# Minibinder design against a Pseudomonas DUF3892 domain-containing protein

Target sequence: MTEYYVTAVRHNKEDSRIIALQVRRRILEEQKVGPRVGSSREFIADLISSKTATFKTATYNKQKKFWEAGALVHVVGDNFLSTDRNDETKDNLGELPPF

Starting binder: DEDNQPVFDGNQPVGNIAIRVFLQARRVQRRLRRRGIRLSRRQIRRFVRQRFRQGLRAEGLSPADNRATLNAIIEQVLAEQ

Backbone model:
């Protein structure tokens, strides 16, 4: 199963719904991130739901100079993306930068 | 260049060990640099490997299963020097 990091998100300003995610493939043998790829939220949700790929958030720590992996992304409720499996009412990937 | 930086998962024991060892190595480098001393690749590898393997043993984890993480720490410490 292919592993990805979510490093940025784009929200619809009108309803705060996630419309796109910036994802980067996990490069396992080097413990690094792959190139930046923008993808629709619908496609990412489908990959998660079909168990085709897994996604974790990741944030870059500028002071320490490494990426810190966060939590696993789940599809919850009415097709929301969240790192909190118990919060089924909204998208919630924590604080990721826009892109 | 953040694209060439490692990923560590602090929510897992190996990732937590990796972060601690990396920060320890950087602290030593900073201290020695103030004295005009630059560590060789061999010295960095020995320092990092010893501390990383010590941390793995404390958690009952295998060094063989975690070579990629060890190498990532070493390469990042070298790149920061």
């Amino acid at each position: 199963m292919t592993e990805y990091y979510v490093t940025a998100v784009r929200h619809n300003k009108e309803d705060s719904r996630i419309i796109a995610l910036q994802v980067r493939r996990r490069i396992l043998e080097e413990q690094k991130v792959g190139p930046r790829v923008g993808s629709s939220r619908e496609f990412i949700a489908d990959l998660i739901s079909s168990k085709t790929a897994t996604f974790k958030t990741a944030t870059y720590n500028k002071q320490k100079k490494f990426w810190e992996a966060g939590a696993l992304v789940h599809v919850v409720g009415d097709n929301f993306l969240s790192t909190d499996r118990n919060d089924e009412t909204k998208d919630n990937l924590g604080e990721l930068p826009p892109f | 260049d953040e694209d060439n930086q490692p990923v560590f998962d602090g929510n897992q024991p190996v990732g937590n060990i990796a972060i601690r060892v990396f920060l320890q190595a950087r602290r030593v480098q900073r201290r020695l640099r103030r004295r005009g001393i630059r560590l060789s690749r061999r010295q960095i590898r020995r320092f990092v490997r010893q501390r990383f393997r010590q941390g793995l043993r404390a958690e009952g984890l295998s060094p063989a299963d975690n070579r990629a993480t060890l190498n990532a720490i070493i390469e990042q410490v070298l790149a920061e020097q």

All structures and binding outcomes here are predictions from modeled target–binder complexes, not measurements.

## Step 1: V7A, I19V, R26K, E80D

Together, V7A, I19V, R26K and E80D are predicted to weaken binding sharply. No reliable pose emerges. In the starting binder, loop residue V7 rests against target Y5, K32 and W67, and I19 in helix 1 against target F66. Smaller side chains may underfill both sites.

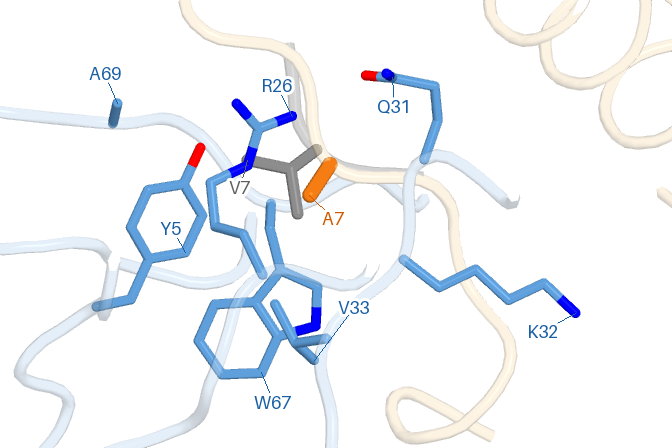
V7A near target Y5, K32 and W67, with the old side chain gray, the new one orange and target residues blue. Dashes in these pictures mark polar contacts in a single prediction; a bond that most other predictions lack is treated as absent in the text.

## Step 2: N4Q, D9N, F22L, R26S

N4Q, D9N, F22L and R26S probably mean a loss in predicted affinity. Neutral N9 gives up the loop's salt bridge with target K56, and the short S26 in helix 1 no longer reaches the backbone of target K64. Either could contribute, while L22 still touches target F66.

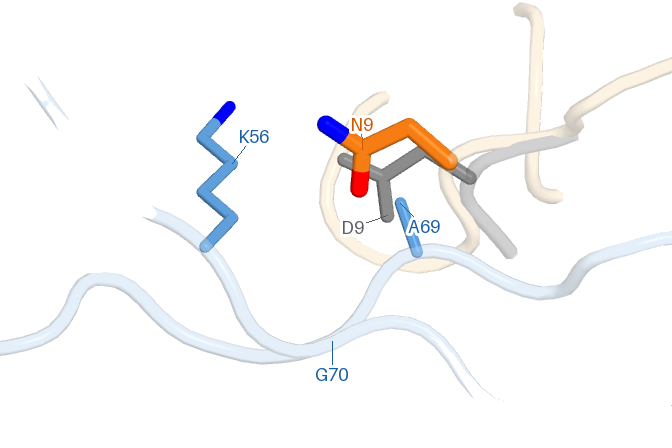
D9N beside target K56, A69 and G70.

## Step 3: V7I, F8H, D9N, R26F

V7I, F8H, D9N and R26F probably make a much worse binder in the model. The complex has no dependable pose. Binder F8 normally lies against target F66, where the more polar histidine may fit poorly, and N9 and F26 lack the charges of the residues they replace.

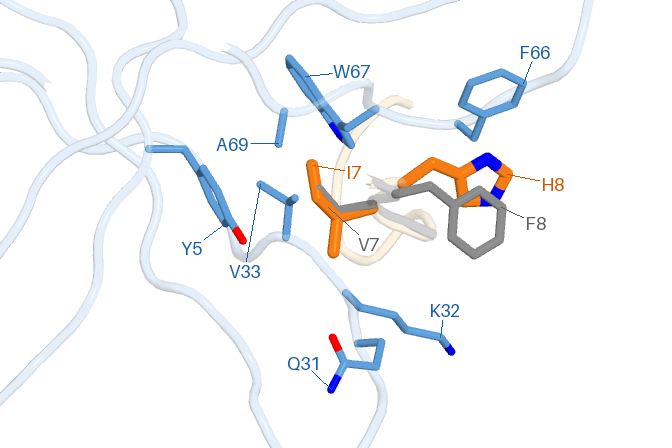
V7I and F8H near target Y5, K32, F66 and W67.

## Step 4: E2Y, Q5D, L23Y, A68R

For E2Y, Q5D, L23Y and A68R, the computed verdict is strongly unfavorable. Tyrosine cannot reproduce the salt bridge from binder E2 to target R36, but without a trustworthy pose the cause stays open. The starting design remains the running best.

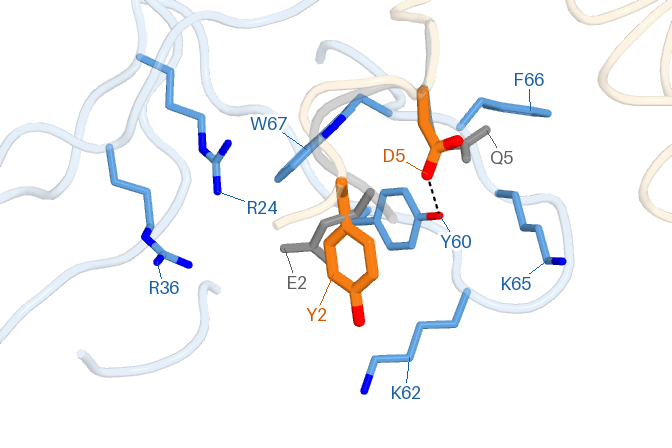
Q5D and E2Y near target R36, Y60, K65 and W67.

## Step 5: P6I, A68R

P6I and A68R leave the binder's predicted hold much tighter. In helix 3, alanine only touched target E29, whereas the long, positive R68 forms a salt bridge with it and also reaches target L28. Loop residue 6 trades packing on target F66 for Q31, keeping its backbone pairing with target W67. The new charge pair is a plausible source of the gain, though neither change is tested alone. Both enter the running best.

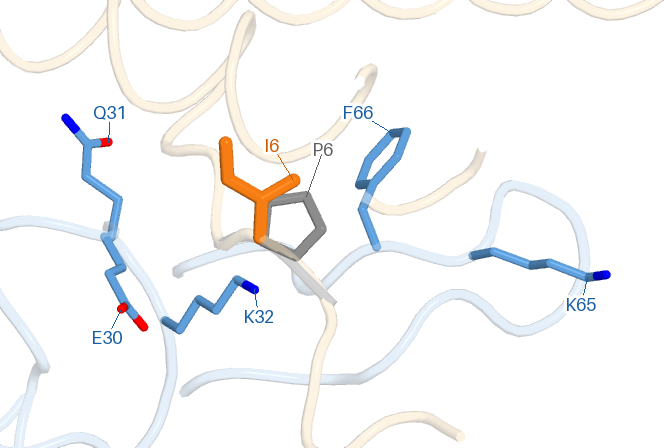
P6I near target Q31, K32 and F66.

## Step 6: D3E, R68A

In the model, D3E and R68A hurt binding. The longer E3 keeps the loop's salt bridges with target R24 and R36, although neighboring hydrogen bonds rearrange. A68 loses the bridge to target E29 and the contact with L28, which supports a role for the arginine.

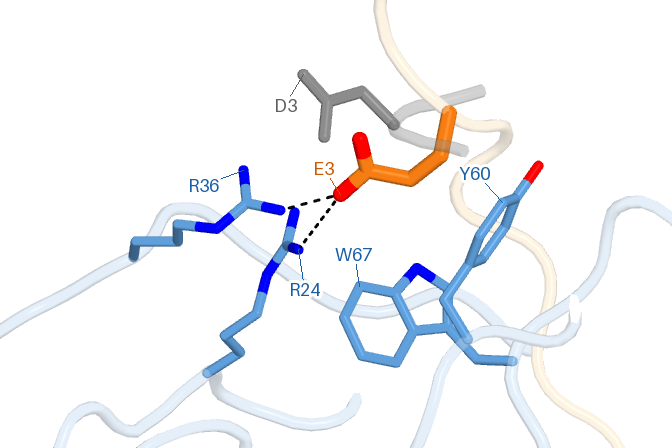
D3E near target R24, R36, Y60 and W67, with the old binder laid onto the new pose.

## Step 7: E2Q, I6R, D9Y, F22Y

E2Q, I6R, D9Y and F22Y are expected to weaken binding greatly. The binder docks differently: Q2 and R6 make no lasting contact, and Y9 moves to target P35 and V37. Removing two acids and adding an arginine may make the loop a poor match for its basic partners.

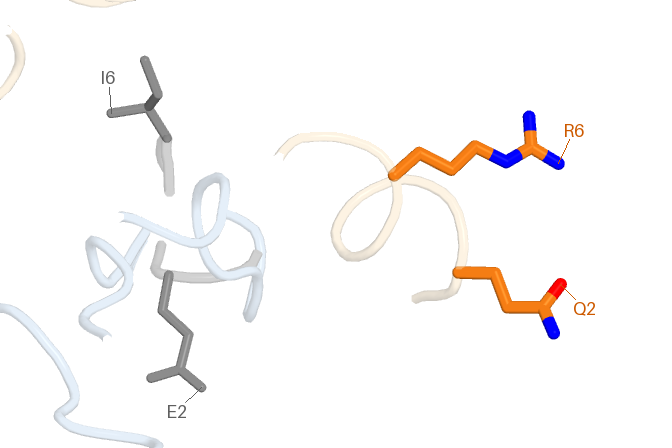
E2Q and I6R, with the old binder laid onto the new pose and no target residue close enough to draw.

## Step 8: E2R, I19F, F22R, Q76F

The likely result of E2R, I19F, F22R and Q76F is a large loss in predicted affinity. The pose shifts, and binder positions 2 and 3 both lose their bridges to target R36. R2 sits near target K62, where like charges should repel. In helix 1, the bulkier F19 no longer packs against target F66.

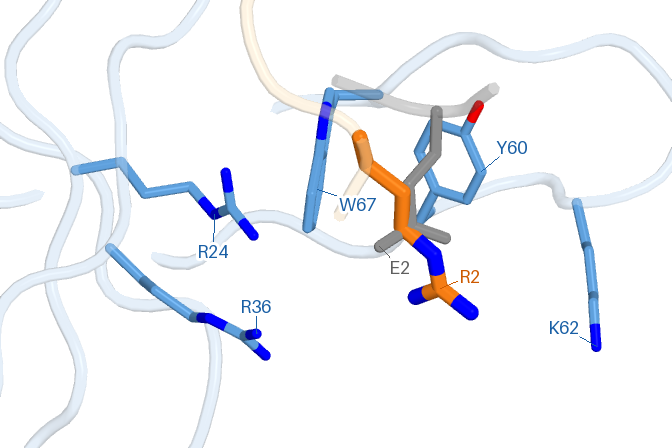
E2R near target R36, Y60, K62 and W67.

## Step 9: D3N, I19V, F22R, Q76D

D3N, I19V, F22R and Q76D probably give a far poorer binder, as modeled. No convincing pose forms. N3 lacks the charge that paired with target R24 and R36, and V19 and R22 offer target F66 less hydrophobic cover, so several causes are possible.

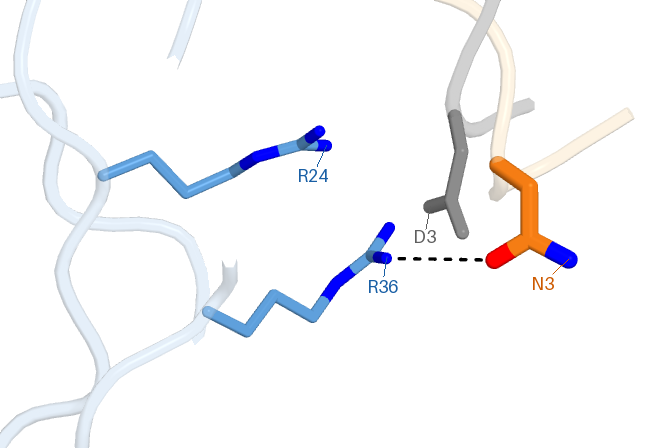
D3N beside target R24 and R36.

## Step 10: N4D, I6P, R26Q, Q29A

With N4D, I6P, R26Q and Q29A, the predicted verdict is very unfavorable. P6 loses the packing on target Q31, as binder T69 does its hydrogen bond there. Q26 bonds to the backbone of target K64 but no longer K65. These modest differences do not clearly explain so large a drop.

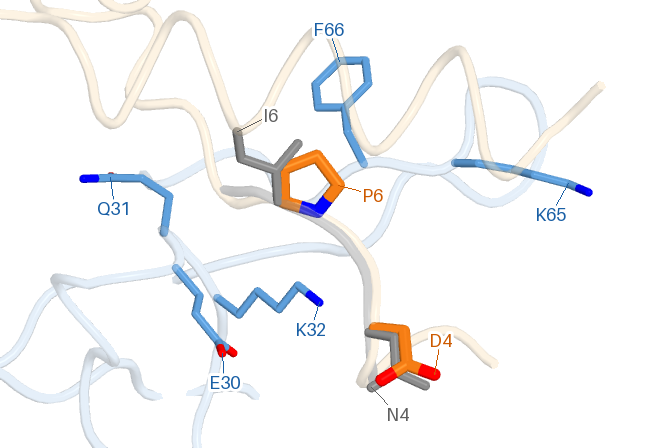
I6P and N4D near target Q31, K32 and F66.

## Step 11: D3E, N4E, I19Y, Q76E

D3E, N4E, I19Y and Q76E leave the modeled hold far looser than the running best's. The pose is too uncertain to read. Tyrosine may be too bulky where binder I19 meets target F66, but that is only a guess.

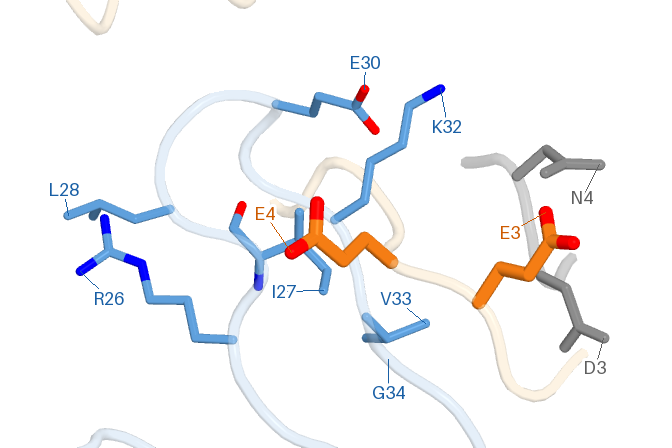
N4E and D3E near target R26, K32 and V33, with the variant laid onto the earlier design's pose.

## Step 12: Q5H, F22Y, R68L, Q76L

When evaluated, Q5H, F22Y, R68L and Q76L hurt predicted binding. L68 touches target E29 but cannot pair with its charge. H5 moves from target Y60 and K65 to K32 and V33, and binder D3 loses its bridge to target R24. New packing by L76 on target F66 apparently does not compensate.

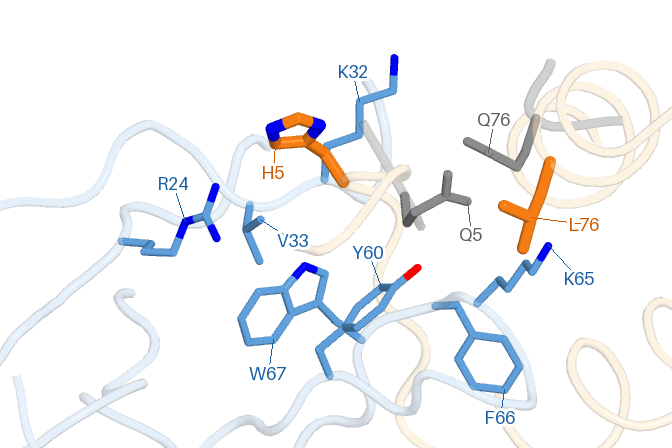
Q5H and Q76L near target K32, V33, Y60 and F66.

## Step 13: E2F, F8I, D9N, F22W

E2F, F8I, D9N and F22W weaken computed binding substantially. The binder adopts another pose, with I8 and W22 leaving target F66 for the area around V37. The loop's bridges from positions 2 and 9 to target R36 and K56 vanish, suggesting that these acids and aromatics help set the docking position.

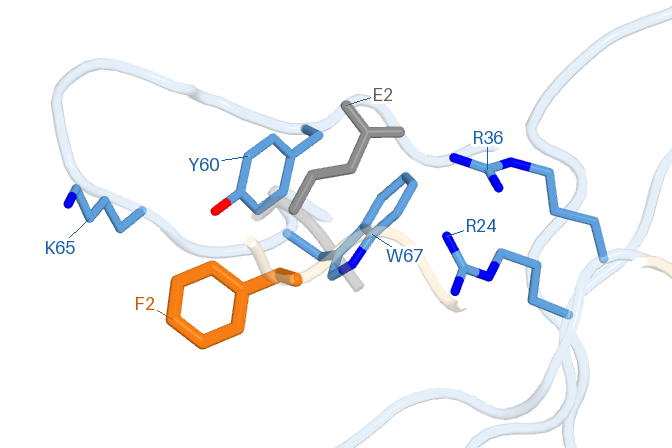
E2F near target R36, Y60 and W67.

## Step 14: Q5A, I6P, G10P, N11K

Q5A, I6P, G10P and N11K probably bring a gain in predicted affinity. A5 keeps the contact with target Y60, P6 returns to target F66, and P10 meets target E68 where glycine had no lasting contact. K11 only grazes target G70 and A71. The prolines may stiffen the loop in its bound shape, though I6P was also part of the loss in step 10. All four changes carry into the running best.

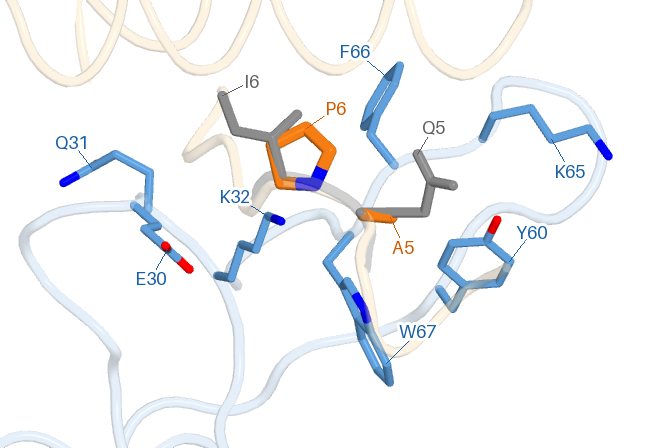
Q5A and I6P near target Q31, Y60, F66 and W67.

## Step 15: D3N, A5L, F8I, K11Q

D3N, A5L, F8I and K11Q probably yield a much weaker binder in the prediction. The model settles on no credible pose. The loop loses both the charge facing target R24 and R36 and the ring facing target F66, either of which could matter.

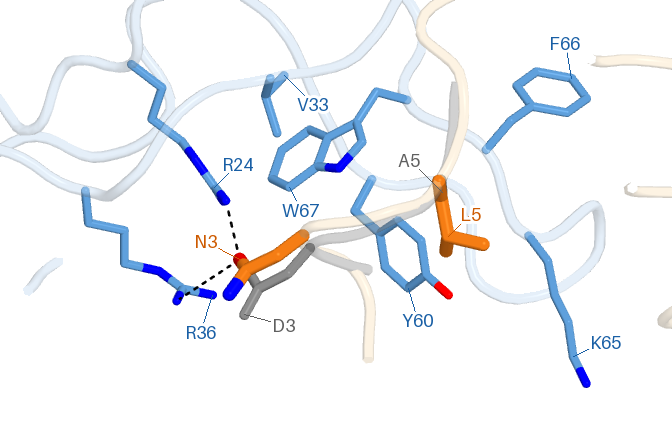
A5L and D3N near target R24, R36 and Y60.

## Step 16: E2Q, A5L, P10L, K11E

On E2Q, A5L, P10L and K11E, the modeled verdict is heavily unfavorable. Q2 still lies against target Y60 and W67, but neither it nor binder D3 now bridges to target R36. L5 and L10 gain backbone bonds to target V33 and A69, which seem not to offset the lost charge pairs.

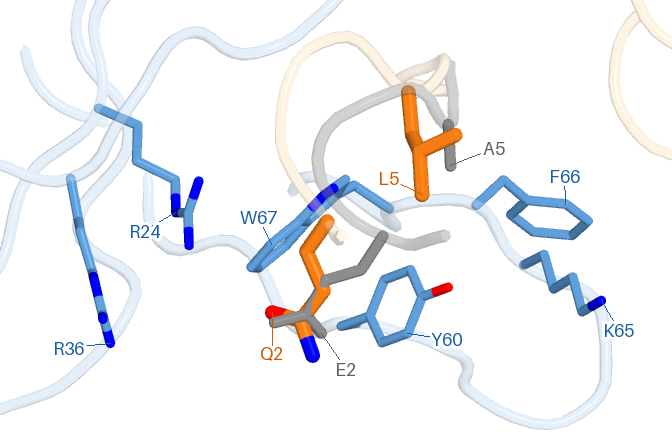
A5L and E2Q near target R36, Y60 and W67.

## Step 17: V7T, I19A, F22L, R68A

V7T, I19A, F22L and R68A leave the expected hold much looser. T7 adds hydrogen bonds to target R26 and Q31, but puts a polar group beside the rings of target Y5 and W67. L22 scarcely reaches target F66, and A68 forfeits the bridge to target E29. Poorer packing and charge pairing plausibly share the blame.

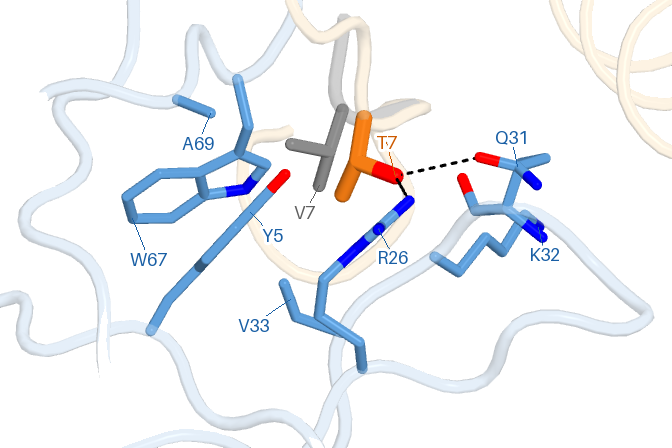
V7T near target Y5, R26, Q31 and W67.

## Step 18: D3N, A72L

By computation, D3N and A72L hurt binding considerably. N3 exchanges salt bridges with target R24 and R36 for a hydrogen bond to R24. L72 still touches target Q31, but its helix 3 neighbor R68 loses target L28 and the E29 bridge, perhaps displaced by the added bulk. Both changes remain suspects.

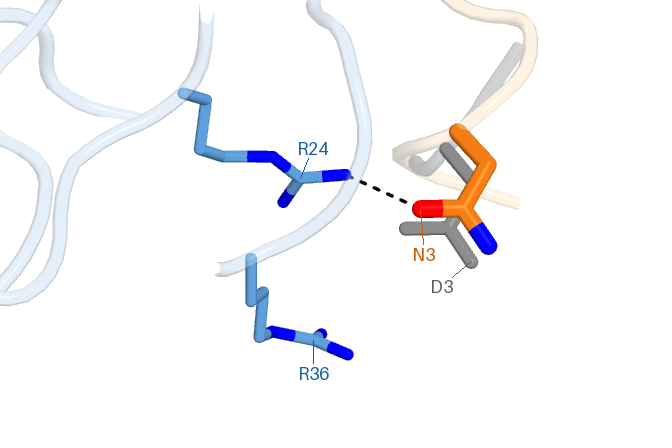
D3N beside target R24 and R36.

## Final design: Q5A, G10P, N11K, A68R

The best design comes from step 14, with position 6 back at its original proline. It has a confidently modeled interface and is predicted to bind far better than the start.

Final binder: DEDNAPVFDPKQPVGNIAIRVFLQARRVQRRLRRRGIRLSRRQIRRFVRQRFRQGLRAEGLSPADNRRTLNAIIEQVLAEQ

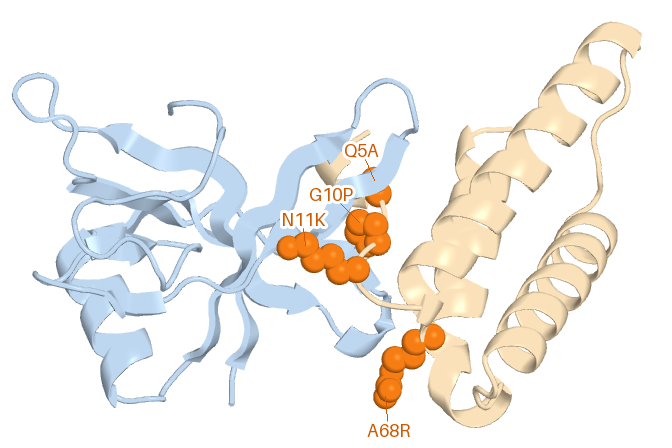
The whole final complex, with the target pale blue, the binder pale orange and side chains that differ from the start as orange spheres.

## What the target wants

The predictions favor an N-terminal binder loop whose backbone pairs with target strands, through positions 6 and 8 to W67 and A69 and through position 7 to Q31. Acids suit binder positions 2, 3 and 9, facing target R36, R24 and K56. Valine suits position 7, against target Y5 and W67. Binder F8, I19 and F22 give target F66 hydrophobic cover, joined by P6, while A5 and P10 fit beside target Y60 and E68. In helix 3, the models favor arginine at 68 to pair with target E29, and a small alanine at 72.

The predictions argue against neutralizing or reversing the loop's acids, altering V7, resizing the side chains around target F66, or giving up R68. Extra contacts alone do not ensure a better predicted binder. Because every step combines changes, these preferences are inferred from recurring patterns rather than established for single residues.